# Antibody Fv variants against ribosomal protein uS17

The target was small ribosomal subunit protein uS17 from Chloroflexota: MDRKKTRRIGKVISDTPEKTIIVGVSWSQKDRLYKKSTRRLTKLVAHDPKEEAKVGDSVVVEFSKPISKTKKWKLVEVIA

The starting Fv, with its heavy (HC) and light (LC) chains each numbered sequentially, was: VH: QVQLQESGPGLVKPSQTLSLTCSFSGFSLNEEDMEVGWIRQPSGKGLEWLAYINNEDEKYYNPSLKSRLTISKDTSKNQVSLKITSVTAADTAVYFCARSHGIRDDYWGQGTLVTVSS VL: DIQMTQSTSSLSASVGDRVTITCRASQRIDGLLAWYQQKPGKAVKLLIYYASNLQSGVPSRFSGSGSGTDYTLTISSLQQEDFATYFCQQNLNEVGTFGQGTKLEIK

In silico complex, binder last:
């Protein structure tokens, strides 16, 4: 089947669930009128089957399954 | 020590199917997060990815070529194969296989030249 | 579809020179960019991943930088073995697309 890969970079904010990490992907929105940046955070649930990532790590997660009842992100790289 | 080596026919006639095999050692496609894929380079041109296959048998094809491509693996032989149907002179290139791990294509073969000629 | 452009197809330089090779993405790629070295008849070699991380076994004279759409590979003191073709690759979407390459030649 034809698959597409989508990757995101974020920080691990929780590793408490077994073989699972919660990854915060932050982005900033700047209001040009007021010259103020506002930070936004999207939380992704990712599989970490080898439990390689810890809270505070920067990580790359990947979603590659285009059809699913539940989106599944997977840890693919821990960035030092 | 990770190594990959391509084998192919050298010369293929137009309209035939090009078959390539990647034989590798130093890792297994049964390992988590391991992928093997194919990249080609026409003479004097850039690199074009073709297809990748992972440990879960998920397959990724270049959309511009996907109707002509078939990737498969034989995990017990440490081999990955690619077929390209209905070849033309535009398919003349050096063909590489590579291991992908995470966001890295970290080990490549030396490449094998395939010429499509009458 | 993300296009990767290496505007310089060839560069001439001498041993000992500082060399900079550039790569531009058609959209922001969040640092998900790799650099590769290619020599004729040899396996392609990964140099840099995630824009600035040095792959194990790669000499420290190689470095990467950049953000957004603009990325660079720098060789701080060119050696004889560094004459090769260099490709960038984005890994944000799909397996990745490559730039056209920059050939580094002896001046």
């Amino acid at each position: 089947m034809d698959r597409k890969k989508t990757r995101r970079i974020g920080k691990v904010i929780s590793d408490t669930p077994e073989k699972t990490i919660i990854v915060g992907v932050s982005w900033s929105q700047k209001d040009r009128l007021y010259k103020k940046s506002t930070r936004r955070l999207t939380k992704l649930v990712a599989h970490d089957p080898k439990e390689e990532a810890k809270v505070g790590d920067s990580v790359v997660v990947e979603f590659s399954k285009p059809i699913s009842k539940t989106k599944k992100w997977k840890l693919v790289e821990v960035i030092a | 020590q990770v190594q990959l080596q391509e084998s192919g026919p050298g010369l293929v006639k137009p309209s035939q199917t090009l078959s390539l095999t990647c034989s590798f050692s130093g890792f297994s496609l049964n390992e988590e997060d391991m992928e093997v894929g194919w990249i080609r380079q026409p003479s004097g041109k850039g690199l074009e990815w073709l297809a990748y296959i992972n440990n879960e048998d998920e397959k990724y094809y270049n959309p511009s070529l996907k109707s002509r491509l078939t990737i498969s693996k034989d995990t017990s032989k440490n081999q990955v194969s690619l077929k390209i149907t209905s070849v033309t002179a535009a398919d003349t290139a050096v063909y590489f296989c590579a291991r992908s791990h995470g966001i890295r294509d970290d080990y490549w073969g030396q490449g094998t030249l395939v010429t499509v000629s009458s | 579809d993300i296009q990767m452009t290496q505007s310089t197809s060839s560069l001439s330089a001498s041993v000992g020179d500082r060399v900079t090779i550039t790569c531009r993405a058609s959209q922001r790629i969040d640092g998900l960019l790799a650099w590769y070295q290619q020599k004729p008849g040899k396996a392609v070699k990964l140099l840099i991943y995630y824009a600035s991380n040095l792959q194990s076994g790669v000499p420290s004279r190689f470095s990467g930088s950049g953000s957004g759409t603009d990325y660079t590979l720098t060789i701080s003191s060119l050696q004889q073995e560094d004459f090769a073709t260099y490709f960038c690759q984005q890994n944000l979407n799909e397996v990745g697309t490559f730039g056209q390459g920059t050939k580094l030649e002896i001046k």

All structures and effects on binding were computed, not measured, and each outcome reflects how a structure prediction model judged the interface.

1. HC D33E + LC Y50L + LC L92Y gave a large predicted loss. In the parent, the starting Fv, HC D33 formed a salt bridge with target K74, LC Y50 rested against target I79, and LC L92 shared a backbone hydrogen bond with target R7. The variant could not be placed reliably on the target, and no single change could be blamed.

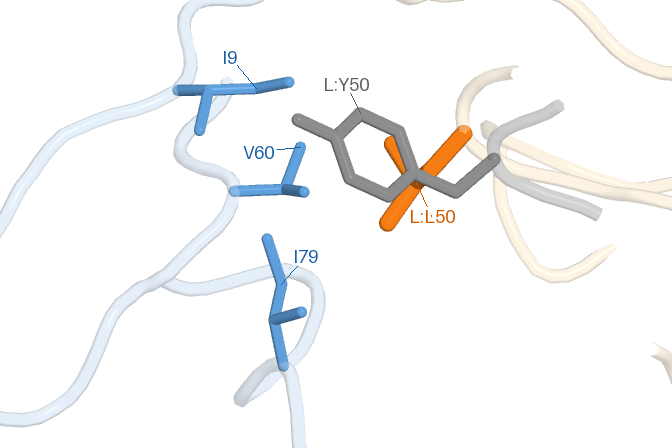
LC Y50L is shown near target I9, V60 and I79, with the old side chain gray, the new one orange and target residues blue. In every panel, a dashed line is a polar contact in that particular model; the text counts only contacts that most of the models share.

2. LC L92Y alone produced a large predicted loss. The parent's bond to target R7 used the backbone, which tyrosine could in principle supply too. With no dependable model of the new complex, the contacts did not explain why the larger side chain was costly in this background.

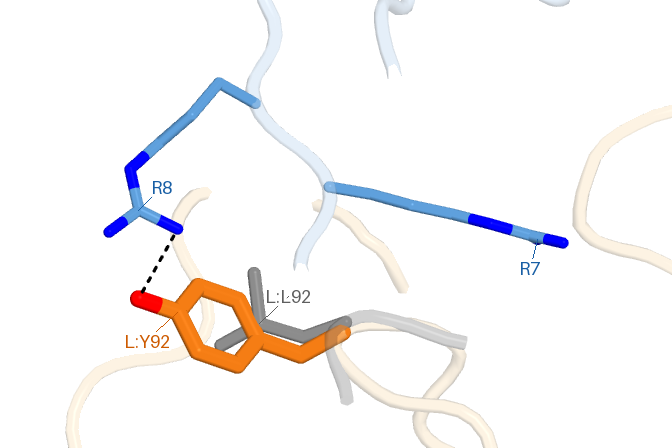
LC L92Y is shown with target R7 and R8.

3. LC Y49G + LC L92Y led to a predicted loss. Framework residue LC Y49 had only grazed target E77, and glycine removed its side chain altogether. The setback was milder than with LC L92Y alone, but the binding geometry was too uncertain to say why.

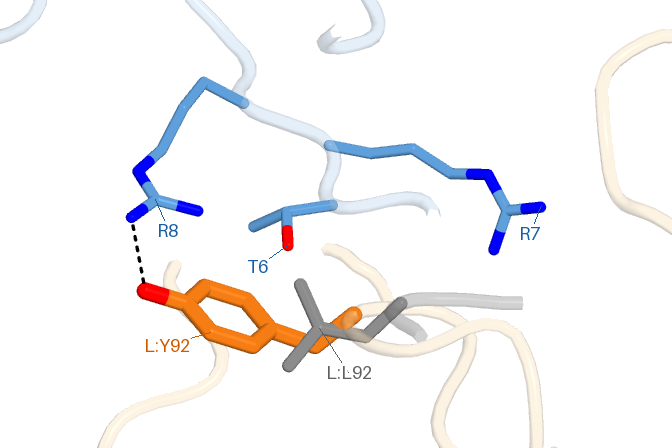
LC L92Y is shown with target T6, R7 and R8.

4. For LC N93Q, the result was a large predicted loss. The asparagine, in CDR-L3, had made only marginal contact with target K5 and T6, and the variant had no trustworthy placement. Glutamine keeps the amide and adds a methylene, so neither a conservative change nor a sparse contact guaranteed tolerance.

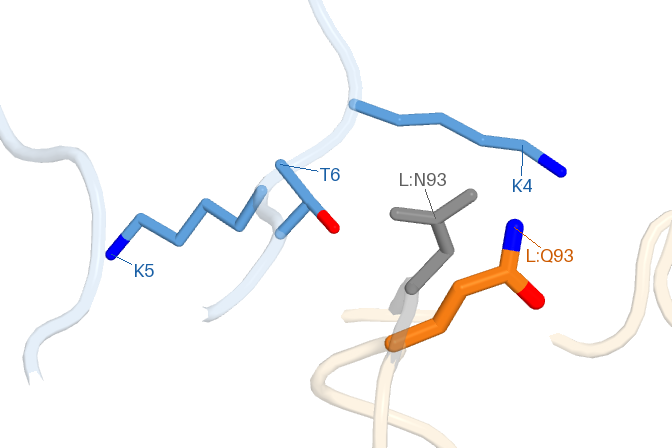
LC N93Q is shown with target K4, K5 and T6.

5. LC Y50V brought a predicted gain, and this variant became the parent. In CDR-L2, tyrosine had lain against target I79, whereas valine met both I9 and I79, a plausible match between aliphatic side chains. Elsewhere, HC G102 gained a backbone hydrogen bond to target R7 and LC Y49 settled against target E77, so part of the benefit may have come from a shift across the interface.

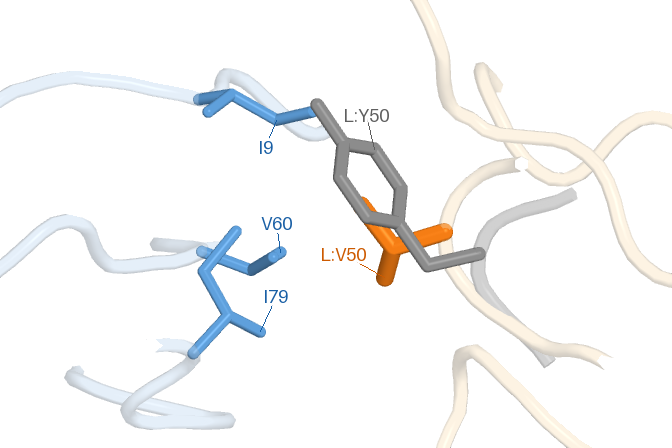
LC Y50V is shown with target I9, V60 and I79.

6. HC G102K + LC L92Y yielded a predicted gain and was carried forward. In CDR-H3, lysine traded glycine's backbone bond to target R7 for contact with target E77, putting a positive side chain beside an acidic one. LC Y92 kept its backbone bond to target R7 and added packing and a hydrogen bond with R8, as suits an aromatic ring bearing a hydroxyl. Among other shifts, HC E32 gained a salt bridge to target K74, while LC L32 moved from target I9 to R8. The effect of LC Y92 thus appeared to depend on context, though whether HC K102, LC V50 or both made the difference was unresolved.

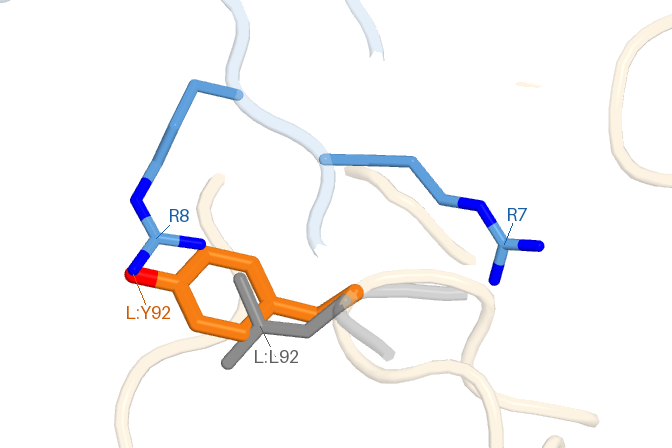
LC L92Y is shown beside target R7 and R8.

7. HC K102L caused a large predicted loss. Lysine had lain against target E77, and with leucine the complex was no longer modelled with confidence. This isolated change suggested that the site favored lysine's charge or flexible reach over branched hydrophobic bulk.

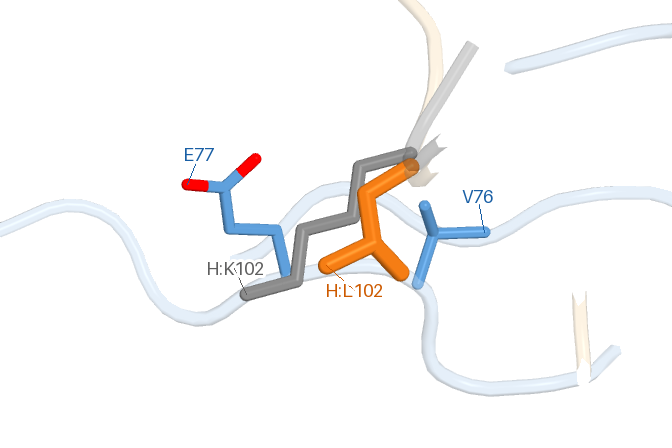
HC K102L is shown with target V76 and E77.

8. HC K59Y + HC Y61N + LC R28V came out as a predicted loss. HC K59 had only skimmed target R3, whereas tyrosine made backbone hydrogen bonds with target M1 and R3 and leaned on M1 and D2. HC N61 came into faint contact with target D2, and LC V28 lost arginine's light touch on target S26 and W27. LC L32 regained target I9, but the salt bridge from HC E32 to target K74 disappeared. Added contacts at the target's N-terminus therefore did not ensure a better design.

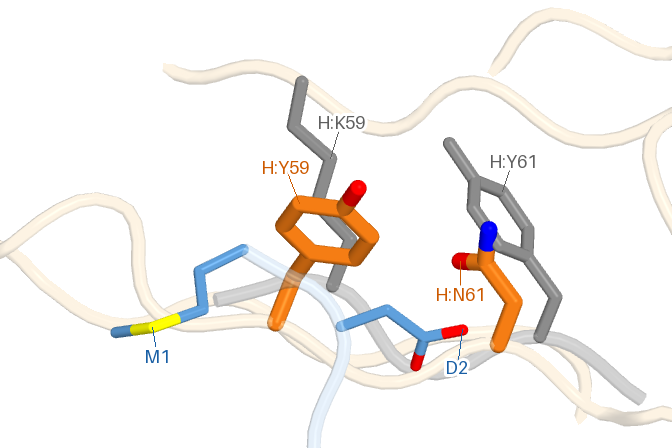
HC K59Y and HC Y61N are shown with target M1 and D2.

9. With LC D30N + LC V50Y + LC V95I came a predicted gain, and a new parent. LC D30 had scarcely reached target I9, but asparagine, which unlike aspartate has a side-chain hydrogen-bond donor, sat against it and bonded to its backbone. The restored LC Y50 kept contact with target I79, reached V60 and hydrogen-bonded to E77. LC I95 added a backbone hydrogen bond to target R7, where valine had made no consistent contact. Since valine had beaten tyrosine at LC 50 in variant 5, either the preference depended on context or the other changes outweighed a cost.

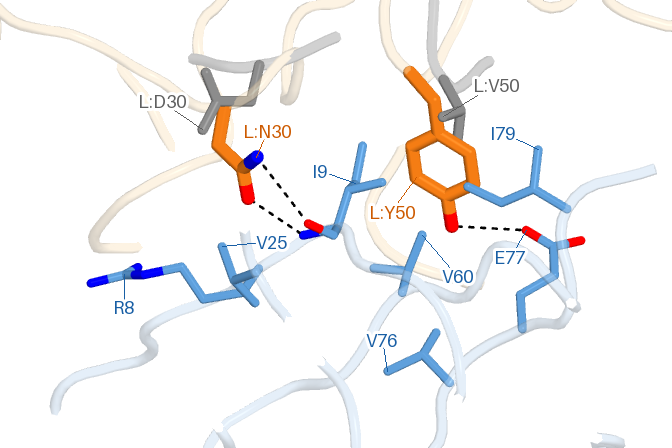
LC V50Y and LC D30N are shown with target residues including I9, V60, E77 and I79.

10. LC N30F + LC Y50I + LC E94W resulted in a large predicted loss. The first two changes removed side chains that had hydrogen-bonded to target I9 and E77. The third put a bulky ring where glutamate had lain beside target K4 and bonded through its backbone to K5 and R7. Any of these might have mattered, but no reliable structure emerged to separate them.

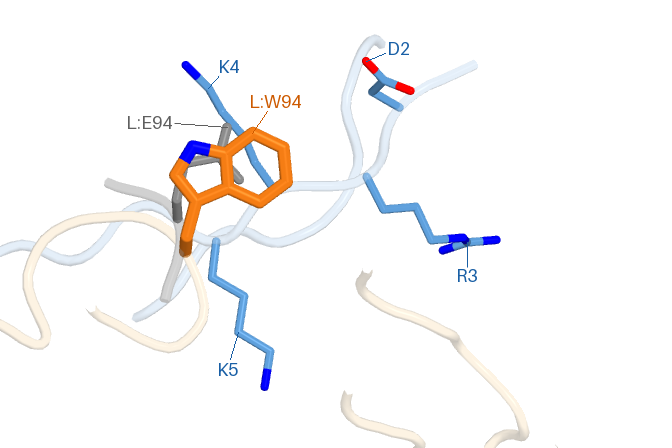
LC E94W is shown with target D2, R3, K4 and K5.

11. HC E58D left predicted binding about the same, so the parent was kept. Aspartate preserved this CDR-H2 position's salt bridges with target R3 and K65, suggesting that either length of acidic side chain could reach these flexible partners.

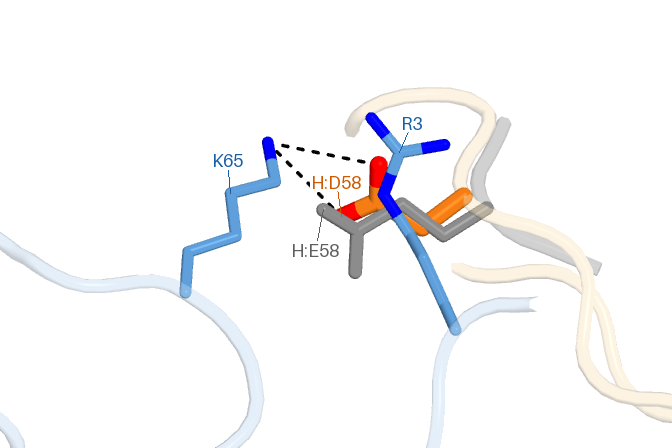
HC E58D is shown with target R3 and K65.

12. HC K102G + HC I103L + LC I95V incurred a large predicted loss. In the parent, HC K102 touched target V76 and E77, HC I103 touched target R7 and V76, and the LC I95 backbone bonded to target R7. The variant's own contacts could not be trusted. As in variants 1 to 3, HC G102 was paired with LC Y92, a possible cause, although the other changes were not tested separately.

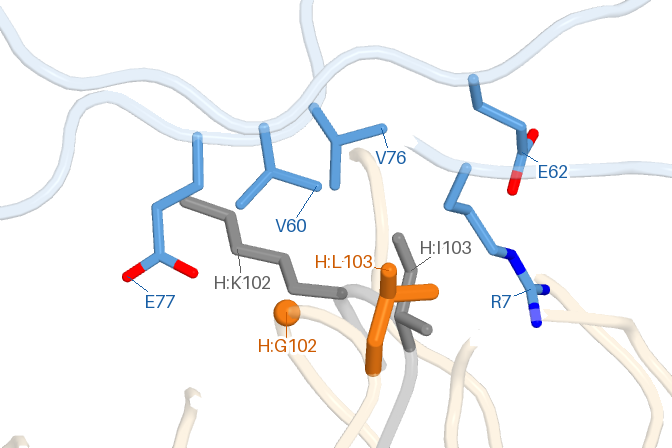
HC I103L and HC K102G are shown with target R7, V60, E62, V76 and E77.

13. LC G31Q + LC N93L + LC E94D was predicted to be roughly neutral and was not adopted. LC Q31, like glycine, only brushed target I9, while LC L93 made firmer contact with target T6 than asparagine had. LC D94 retained the backbone bonds to target K5 and R7 but lost contact with K4, and LC I95 lost its bond to target R7. Small benefits and costs may have cancelled.

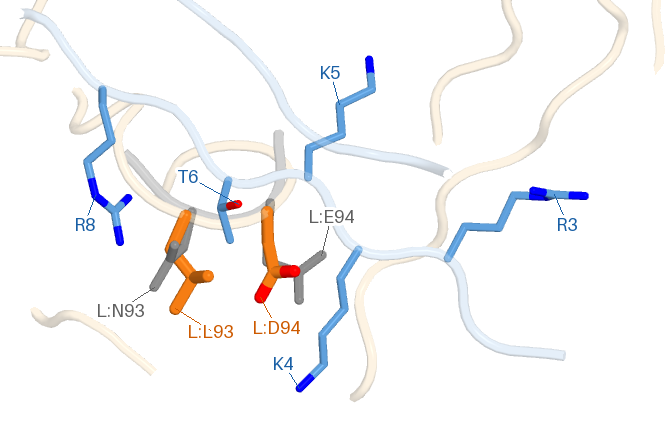
LC E94D and LC N93L are shown with target R3, K4, K5, T6 and R8.

14. LC L32Y + LC N93W registered a large predicted loss. LC L32 had nestled against target R7, R8 and I9, while LC N93 lay loosely along target K5 to R8. Larger aromatic side chains may have crowded this stretch, but there was no credible model of the complex to confirm it.

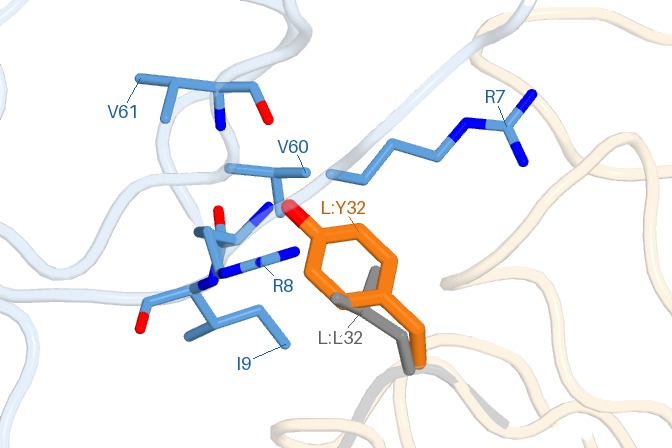
LC L32Y, laid onto the parent's pose, is shown with target R7, R8, I9, V60 and V61.

15. HC Y60W made no appreciable difference to predicted binding, and the parent stayed. Tryptophan lay against target R3 and K5 just as tyrosine had, suggesting that either ring offered a suitable surface for those long side chains.

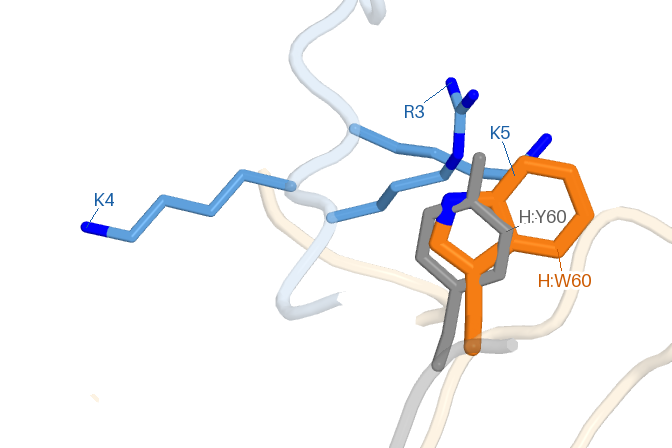
HC Y60W is shown with target R3, K4 and K5.

The best design was variant 9, which differed from the start by HC G102K + LC D30N + LC L92Y + LC V95I. It showed a large predicted gain over the start, with an interface modelled at moderate confidence.

Its sequence was: VH: QVQLQESGPGLVKPSQTLSLTCSFSGFSLNEEDMEVGWIRQPSGKGLEWLAYINNEDEKYYNPSLKSRLTISKDTSKNQVSLKITSVTAADTAVYFCARSHKIRDDYWGQGTLVTVSS VL: DIQMTQSTSSLSASVGDRVTITCRASQRINGLLAWYQQKPGKAVKLLIYYASNLQSGVPSRFSGSGSGTDYTLTISSLQQEDFATYFCQQNYNEIGTFGQGTKLEIK

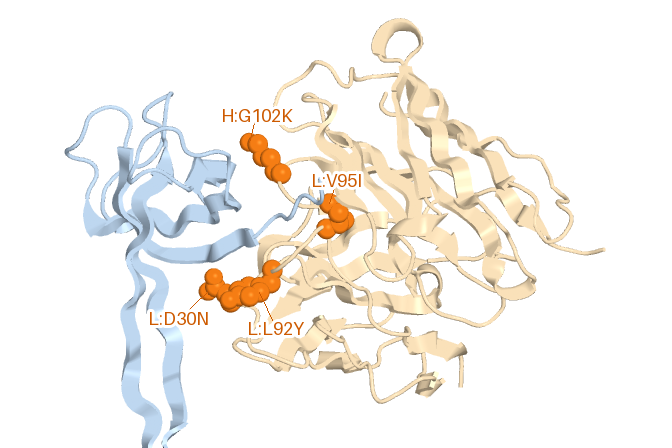
The whole final complex is shown with the target pale blue, the binder pale orange and side chains that differ from the start as orange spheres.

Against this target, the predictions favored a light chain that followed the strand around target R7. LC N91, Y92, E94 and I95 held it through backbone hydrogen bonds, supported by a ring at LC 92 beside target R8, an amide at LC 30 and leucine at LC 32. Tyrosine at LC 92 was favored only in designs that also carried lysine at HC 102, which sat with hydrophobic HC I103 against target V76. LC 50, facing target I79, accepted valine or tyrosine depending on the background.

The heavy chain supplied complementary charge: acidic HC E32, D33, E35 and E58 met target lysines and R3, while basic HC K66 and R104 met target D2 and E77. Most of these pairs were not tested individually, but either acid served at HC 58, as did tyrosine or tryptophan at HC 60. The predictions argued most directly against leucine at HC 102 and glutamine at LC 93. They also disfavored combinations placing large aromatics at LC 30, 32, 93 or 94, although none of those changes was isolated.